# Designing a minibinder for 4a-hydroxytetrahydrobiopterin dehydratase

The target is 4a-hydroxytetrahydrobiopterin dehydratase from Candidatus Nanohaloarchaea.

Target sequence: MPHLSEKNCKIVDEPGEVLQANDISHYMAQLHKSWSSQEEKVLEREFNFPNHEKAVEFVNRVSDLASSQEKYPEVRLSYASVNVRIGSSEVEGLHENDFILAAKIDRKSN

Starting binder: SPRPRMRVYLRERHDGREYDVEVVIFSDDRAEVMGEEFPAPAAVFSGEFYAGVRQLMLAYLARNR

A model of the two together, with the target as the first chain:
Amino acid sequence: MPHLSEKNCKIVDEPGEVLQANDISHYMAQLHKSWSSQEEKVLEREFNFPNHEKAVEFVNRVSDLASSQEKYPEVRLSYASVNVRIGSSEVEGLHENDFILAAKIDRKSN
Amino acid sequence: SPRPRMRVYLRERHDGREYDVEVVIFSDDRAEVMGEEFPAPAAVFSGEFYAGVRQLMLAYLARNR
């Protein structure tokens, strides 16, 4: 099976694709340790950078990635930190797409 | 209706208070700032983009004081 970061987000047509707790644990193990699962509905990670310019460069990379995957995170940019929250509003819970996007963001964090 | 590409919340400080300025990006050259349409030819968060966002925030705060 390909690593999550090598997959692509898919259109979510049905609510039945919501992940269960065991699946969530399995996917979380493939992400950077700083990701957390907020009530099994939102993935969240804070990224810290040496300065504002680096934080902005990261947000730009996340923006390009979101466009390519047609999946839209919530981003909070402070001076030198970026908080990213990923969820799937079309379902009541986490979807594989959430973990795919998080894994790709991990690859872009440097 | 087009789907937003990304929502960005910029933490801005003014008058000793912090504000979240909502920026909704639709494309490389189309955005909304606090619900107001804003041309975004540098949707890659350039210095010019940030200056424009801050001016809009300050104008909004001045209108509502």

Every structure here, and every gain, loss or tie, is computed rather than measured.

## Step 1

The binder's helix residue Phe49 has no steady target contact. How would F49L change engagement with the target?

Predicted engagement strengthens greatly, and this becomes the running best. Leu49 packs against the target's Val59 and Ser63, with a backbone hydrogen bond to Asn60. The smaller, branched side chain probably fits this helix surface better than a rigid ring.

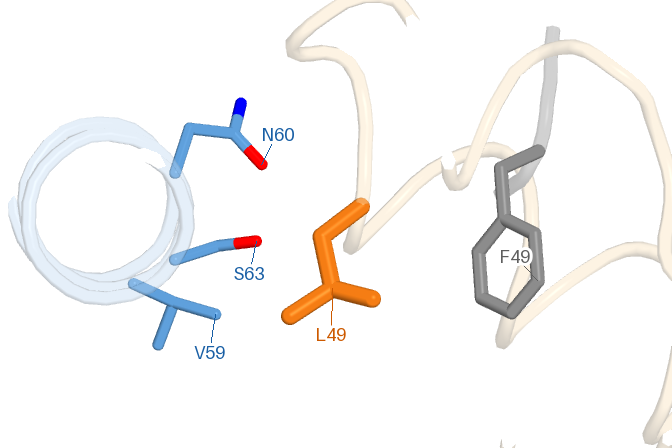
F49L beside target Val59, Asn60 and Ser63, with the old side chain gray, the new one orange and target residues blue. Throughout, dashed lines are the polar contacts of just the one model drawn; the text follows the consensus of the predictions, so the two can differ.

## Step 2

The binder's Ser27 (loop) and Glu37 (fourth strand) make no steady target contact, while Glu48 (loop) grazes target Asn60. What is the net effect of S27D+E37R+E48Q?

A net gain in binding is predicted, and all three changes carry forward. The contacts stay the same, so they do not explain the gain, and no single change can be credited.

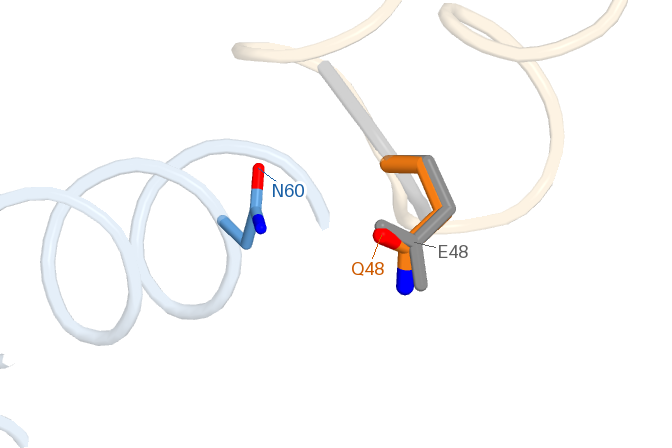
E48Q beside target Asn60.

## Step 3

In the binder's first strand, Tyr9 lies against target Glu74 and Arg76 and forms backbone hydrogen bonds with Val75 and Leu77. Where does Y9F land relative to the running best?

Far below it in the predictions, with no reliable bound structure. Only a hydroxyl is removed, which suggests that this charged patch prefers a ring with a polar tip.

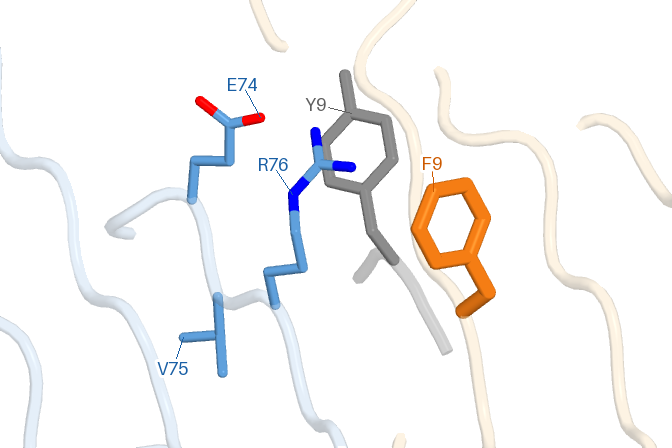
Y9F beside target Glu74, Val75 and Arg76.

## Step 4

Along the same binder strand, Met6 contacts target Tyr72, Pro73 and Val75, Val8 brushes Val75, and Arg13 rests on Tyr79. Would M6F+V8F+R13Y bind better or worse?

Much worse, by prediction. The binder shifts: Phe6 meets Ser63, Ala66 and Tyr72, and Phe8 meets Val59, Val75 and Leu77. Tyr13 finds no steady partner, and the binder's Arg11 and Glu18 also lose Tyr79. The added bulk may displace the strand, though the changes cannot be separated.

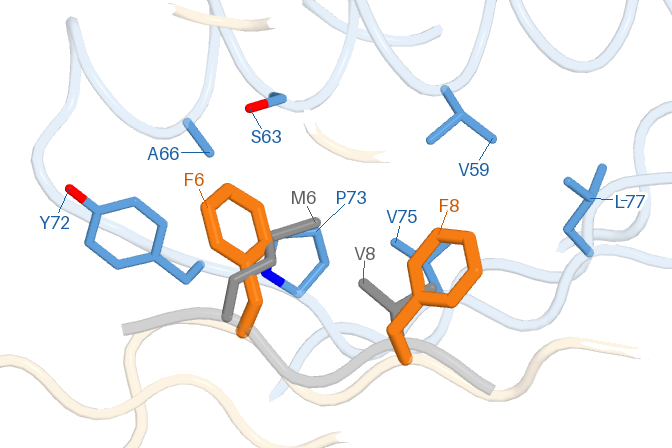
M6F and V8F among target Val59, Ser63, Ala66, Tyr72, Pro73, Val75 and Leu77.

## Step 5

Glu12, in the binder's first strand, only skims target His52. How would E12Q affect engagement?

Predicted engagement weakens sharply, and the binder cannot be placed with confidence. So faint a contact does not explain this. The negative charge may support the binder's own fold or favor the neighborhood of His52.

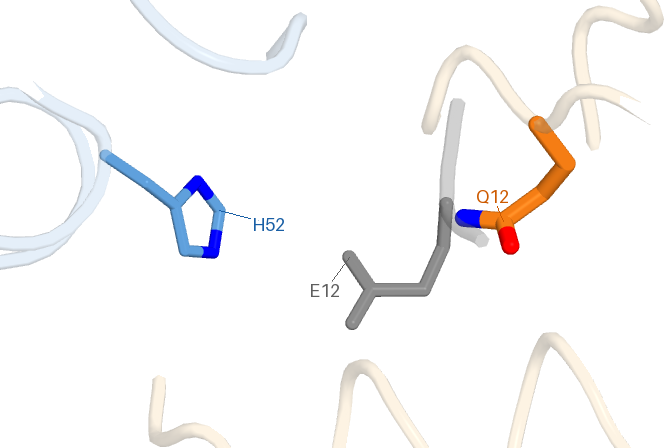
E12Q beside target His52.

## Step 6

The binder's Arg5, early in the first strand, lies against target Tyr72 and hydrogen-bonds to it. What is the net effect of R5S?

Essentially none is predicted, and the running best keeps Arg5. Ser5 still touches Tyr72 without the hydrogen bond, so that bond and the positive charge both seem dispensable.

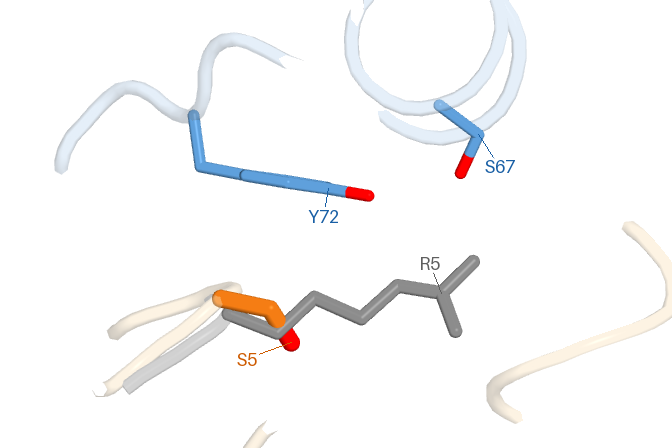
R5S near target Ser67 and Tyr72.

## Step 7

In the binder's loops, Met34 has no steady target contact and Gln48 grazes target Asn60, while Leu49 engages Val59, Asn60 and Ser63. Where does M34Q+Q48E+L49F land?

Far below the running best, with no convincing complex predicted. Given step 1, restoring Phe49 is the likeliest cause, but this variant does not isolate it.

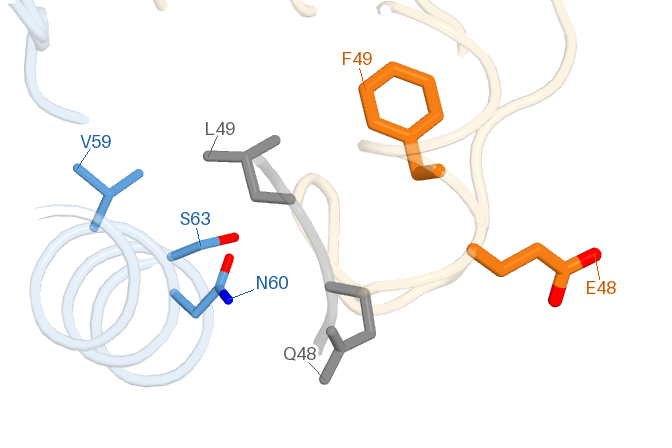
L49F and Q48E near target Val59, Asn60 and Ser63, with the variant overlaid on the earlier pose.

## Step 8

Binder Arg5 both packs and hydrogen-bonds with target Tyr72. Is R5F worth ordering over the running best?

Not on this prediction: binding drops. Phe5 still lies against Tyr72. Serine gave up the same hydrogen bond without penalty, so the likelier problem is a bulky, nonpolar ring at this position.

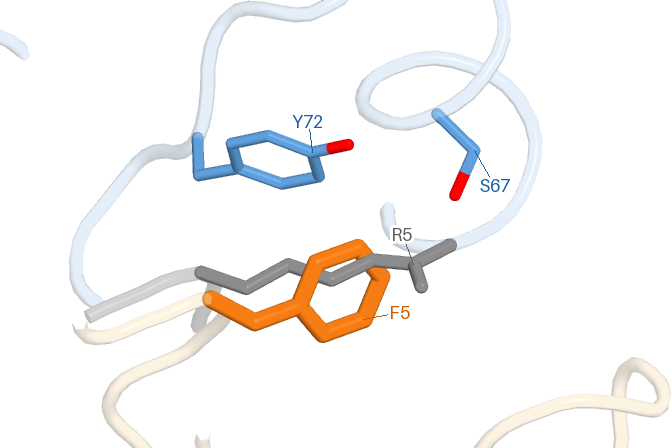
R5F near target Ser67 and Tyr72.

## Step 9

Binder Glu12 makes only its glancing contact with target His52. How would E12M change engagement?

Computed engagement weakens greatly. Met12 has no steady contact, and the binder's Met6, Arg11 and Arg13 lose their packing against Val75, Ser78 and Tyr79, respectively. Both neutral replacements fare badly, suggesting that the carboxylate helps position the strand.

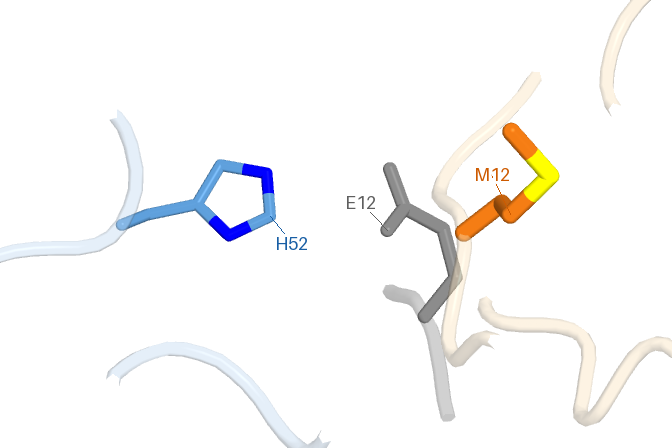
E12M beside target His52.

## Step 10

In the binder's first strand, Arg5 engages target Tyr72, Val8 brushes Val75, and Leu10 sits against Leu77. What is the net effect of R5E+V8L+L10F?

A large loss in predicted binding. Glu5 and Phe10 keep the same neighbors, and Leu8 grazes Val59 and Val75. However, binder Met6 trades Pro73 and Val75 for Ser63, and Arg7 loses Glu74. Crowding or the reversed charge could be responsible.

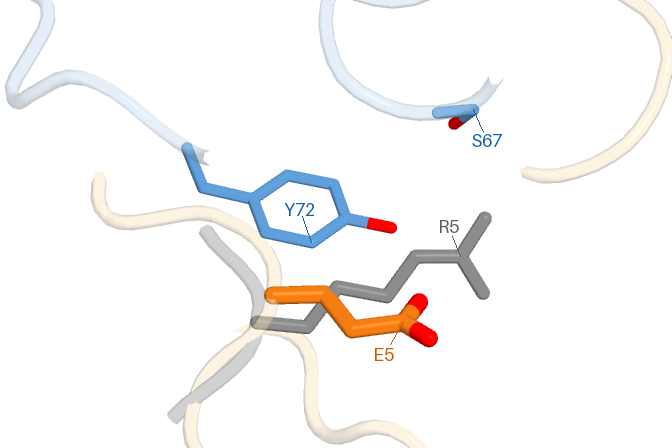
R5E near target Ser67 and Tyr72.

## Step 11

The binder's Arg7 lies against target Glu74 and pairs its backbone with Val75. Where does R7N land?

Far below the running best in the predictions, with no dependable binding position. Asparagine is short, uncharged and poorly suited to strands, so it may cost both the attraction to Glu74 and the backbone pairing.

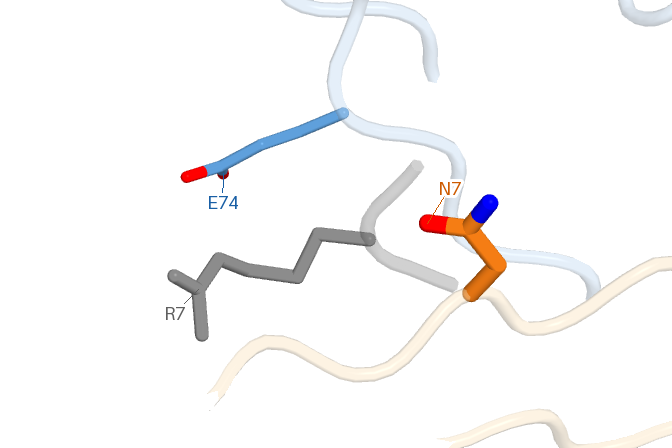
R7N beside target Glu74, with the variant overlaid on the earlier pose.

## Step 12

Binder Arg5 contacts target Tyr72, Arg7 contacts Glu74 and Val75, and Leu49 contacts Val59, Asn60 and Ser63. Would R5I+R7H+L49Q bind better or worse?

Predicted binding is far worse, and no trustworthy complex emerges. Histidine lacks arginine's reach and steady charge, while glutamine brings a polar group toward Val59. Either might hurt, as might Ile5.

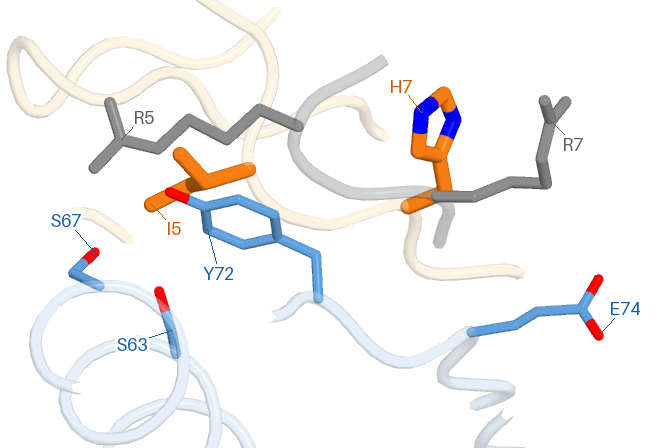
R7H and R5I near target Ser63, Ser67, Tyr72 and Glu74.

## Step 13

Binder Arg5 touches target Tyr72, and Tyr9 spans Glu74 to Leu77. In the binder's helix, Tyr50 packs against His52, Val56 and Leu77, hydrogen-bonding to His52 and, through backbone, to Asn60. How would R5F+Y9D+Y50E change engagement?

It is predicted to weaken severely, leaving the binder's placement uncertain. R5F is already unfavorable alone. Asp9 could also repel Glu74, and Glu50 would put a charge against nonpolar residues.

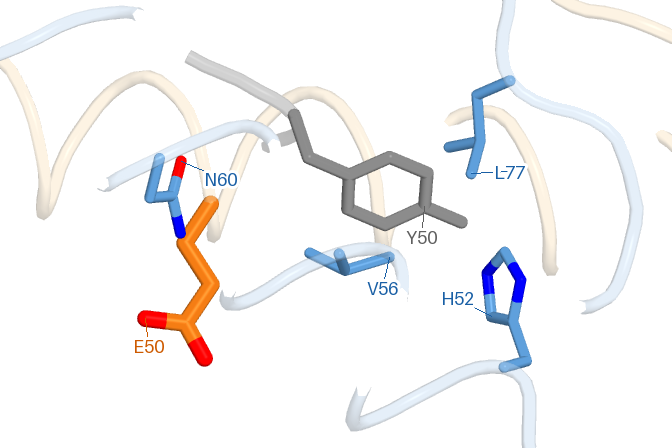
Y50E near target His52, Val56, Asn60 and Leu77.

## Step 14

Binder Leu49 nestles against target Val59 and Ser63, with a backbone hydrogen bond to Asn60. What is the net effect of L49F?

A large predicted loss, with no reliable bound structure. This mirrors step 1 and shows that the reversal alone could account for step 7. The ring probably fits poorly against the target's helix.

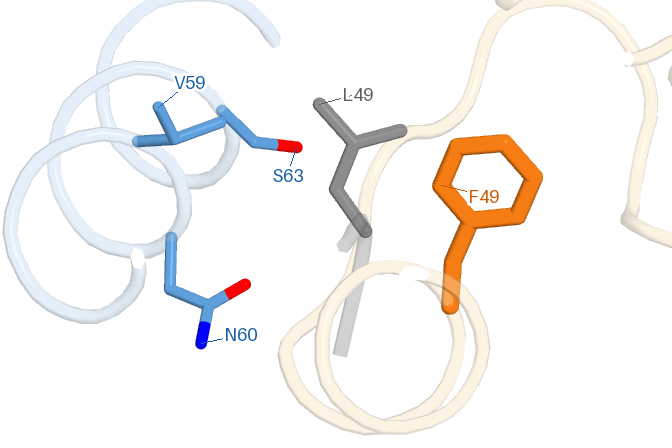
L49F beside target Val59, Asn60 and Ser63.

## Step 15

Binder Tyr9 covers target Glu74 and Arg76 and pairs its backbone with Val75 and Leu77. Where does Y9R land?

Below the running best in the predictions, though less far than Y9F. Arg9 keeps the backbone bonds and touches Arg76, but leaves Glu74. Its polarity may suit the patch, while its positive charge probably repels Arg76.

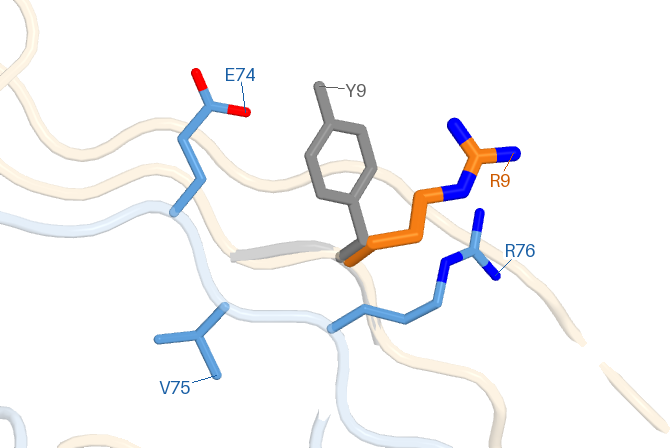
Y9R beside target Glu74, Val75 and Arg76.

## Step 16

In the binder's first strand, Arg11 pairs its backbone with target Leu77 and rests against Ser78 and Tyr79. Would R11Q bind better or worse?

Neither: predicted binding is about the same, and Arg11 stays. Gln11 keeps those contacts and adds a hydrogen bond to Ser78, while binder Arg13 loses Tyr79. The two effects may cancel.

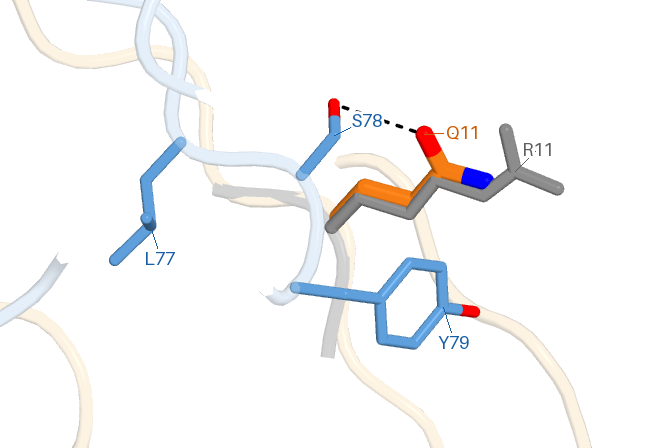
R11Q beside target Leu77, Ser78 and Tyr79.

## The final design and what the target favors

The best design overall carries S27D+E37R+E48Q+F49L. It is predicted to bind far better than the start, with a confidently modelled interface.

Final binder: SPRPRMRVYLRERHDGREYDVEVVIFDDDRAEVMGERFPAPAAVFSGQLYAGVRQLMLAYLARNR

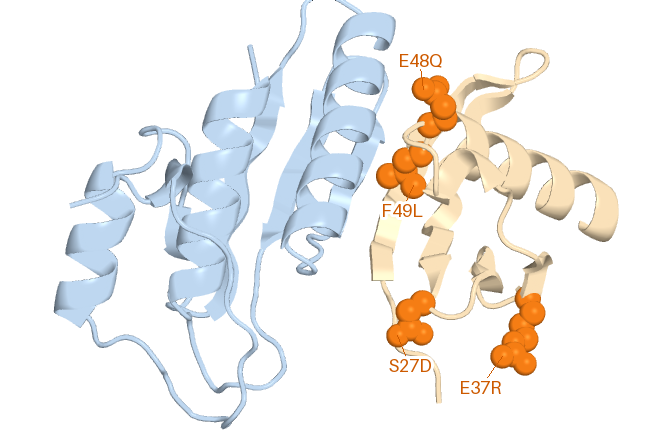
The final complex, with the target pale blue, the binder pale orange and the changed side chains as orange spheres.

The predictions favor a binder strand that pairs with the target's Val75 and Leu77 through positions 7, 9 and 11. They prefer long, positive Arg7 beside Glu74, and Tyr9, aromatic with a polar tip, across Glu74 and Arg76. Acidic Glu12 matters despite its slight contact. Position 5 accepts arginine or serine, and position 11 arginine or glutamine.

Against the target's helix, the predictions favor medium-sized, aliphatic Leu49. Binder Tyr50, Met6 and Leu10 add packing, though they are replaced only in combinations. Untested contacts include salt bridges from binder Arg3 to Glu90 and Asp20 to Arg76, and a hydrogen bond from Glu18 to Tyr79.

The predictions disfavor phenylalanine at binder positions 5, 9 and 49, asparagine at 7, arginine at 9 and neutral replacements at 12. Less certainly, they argue against extra bulk at 6, 8 and 10.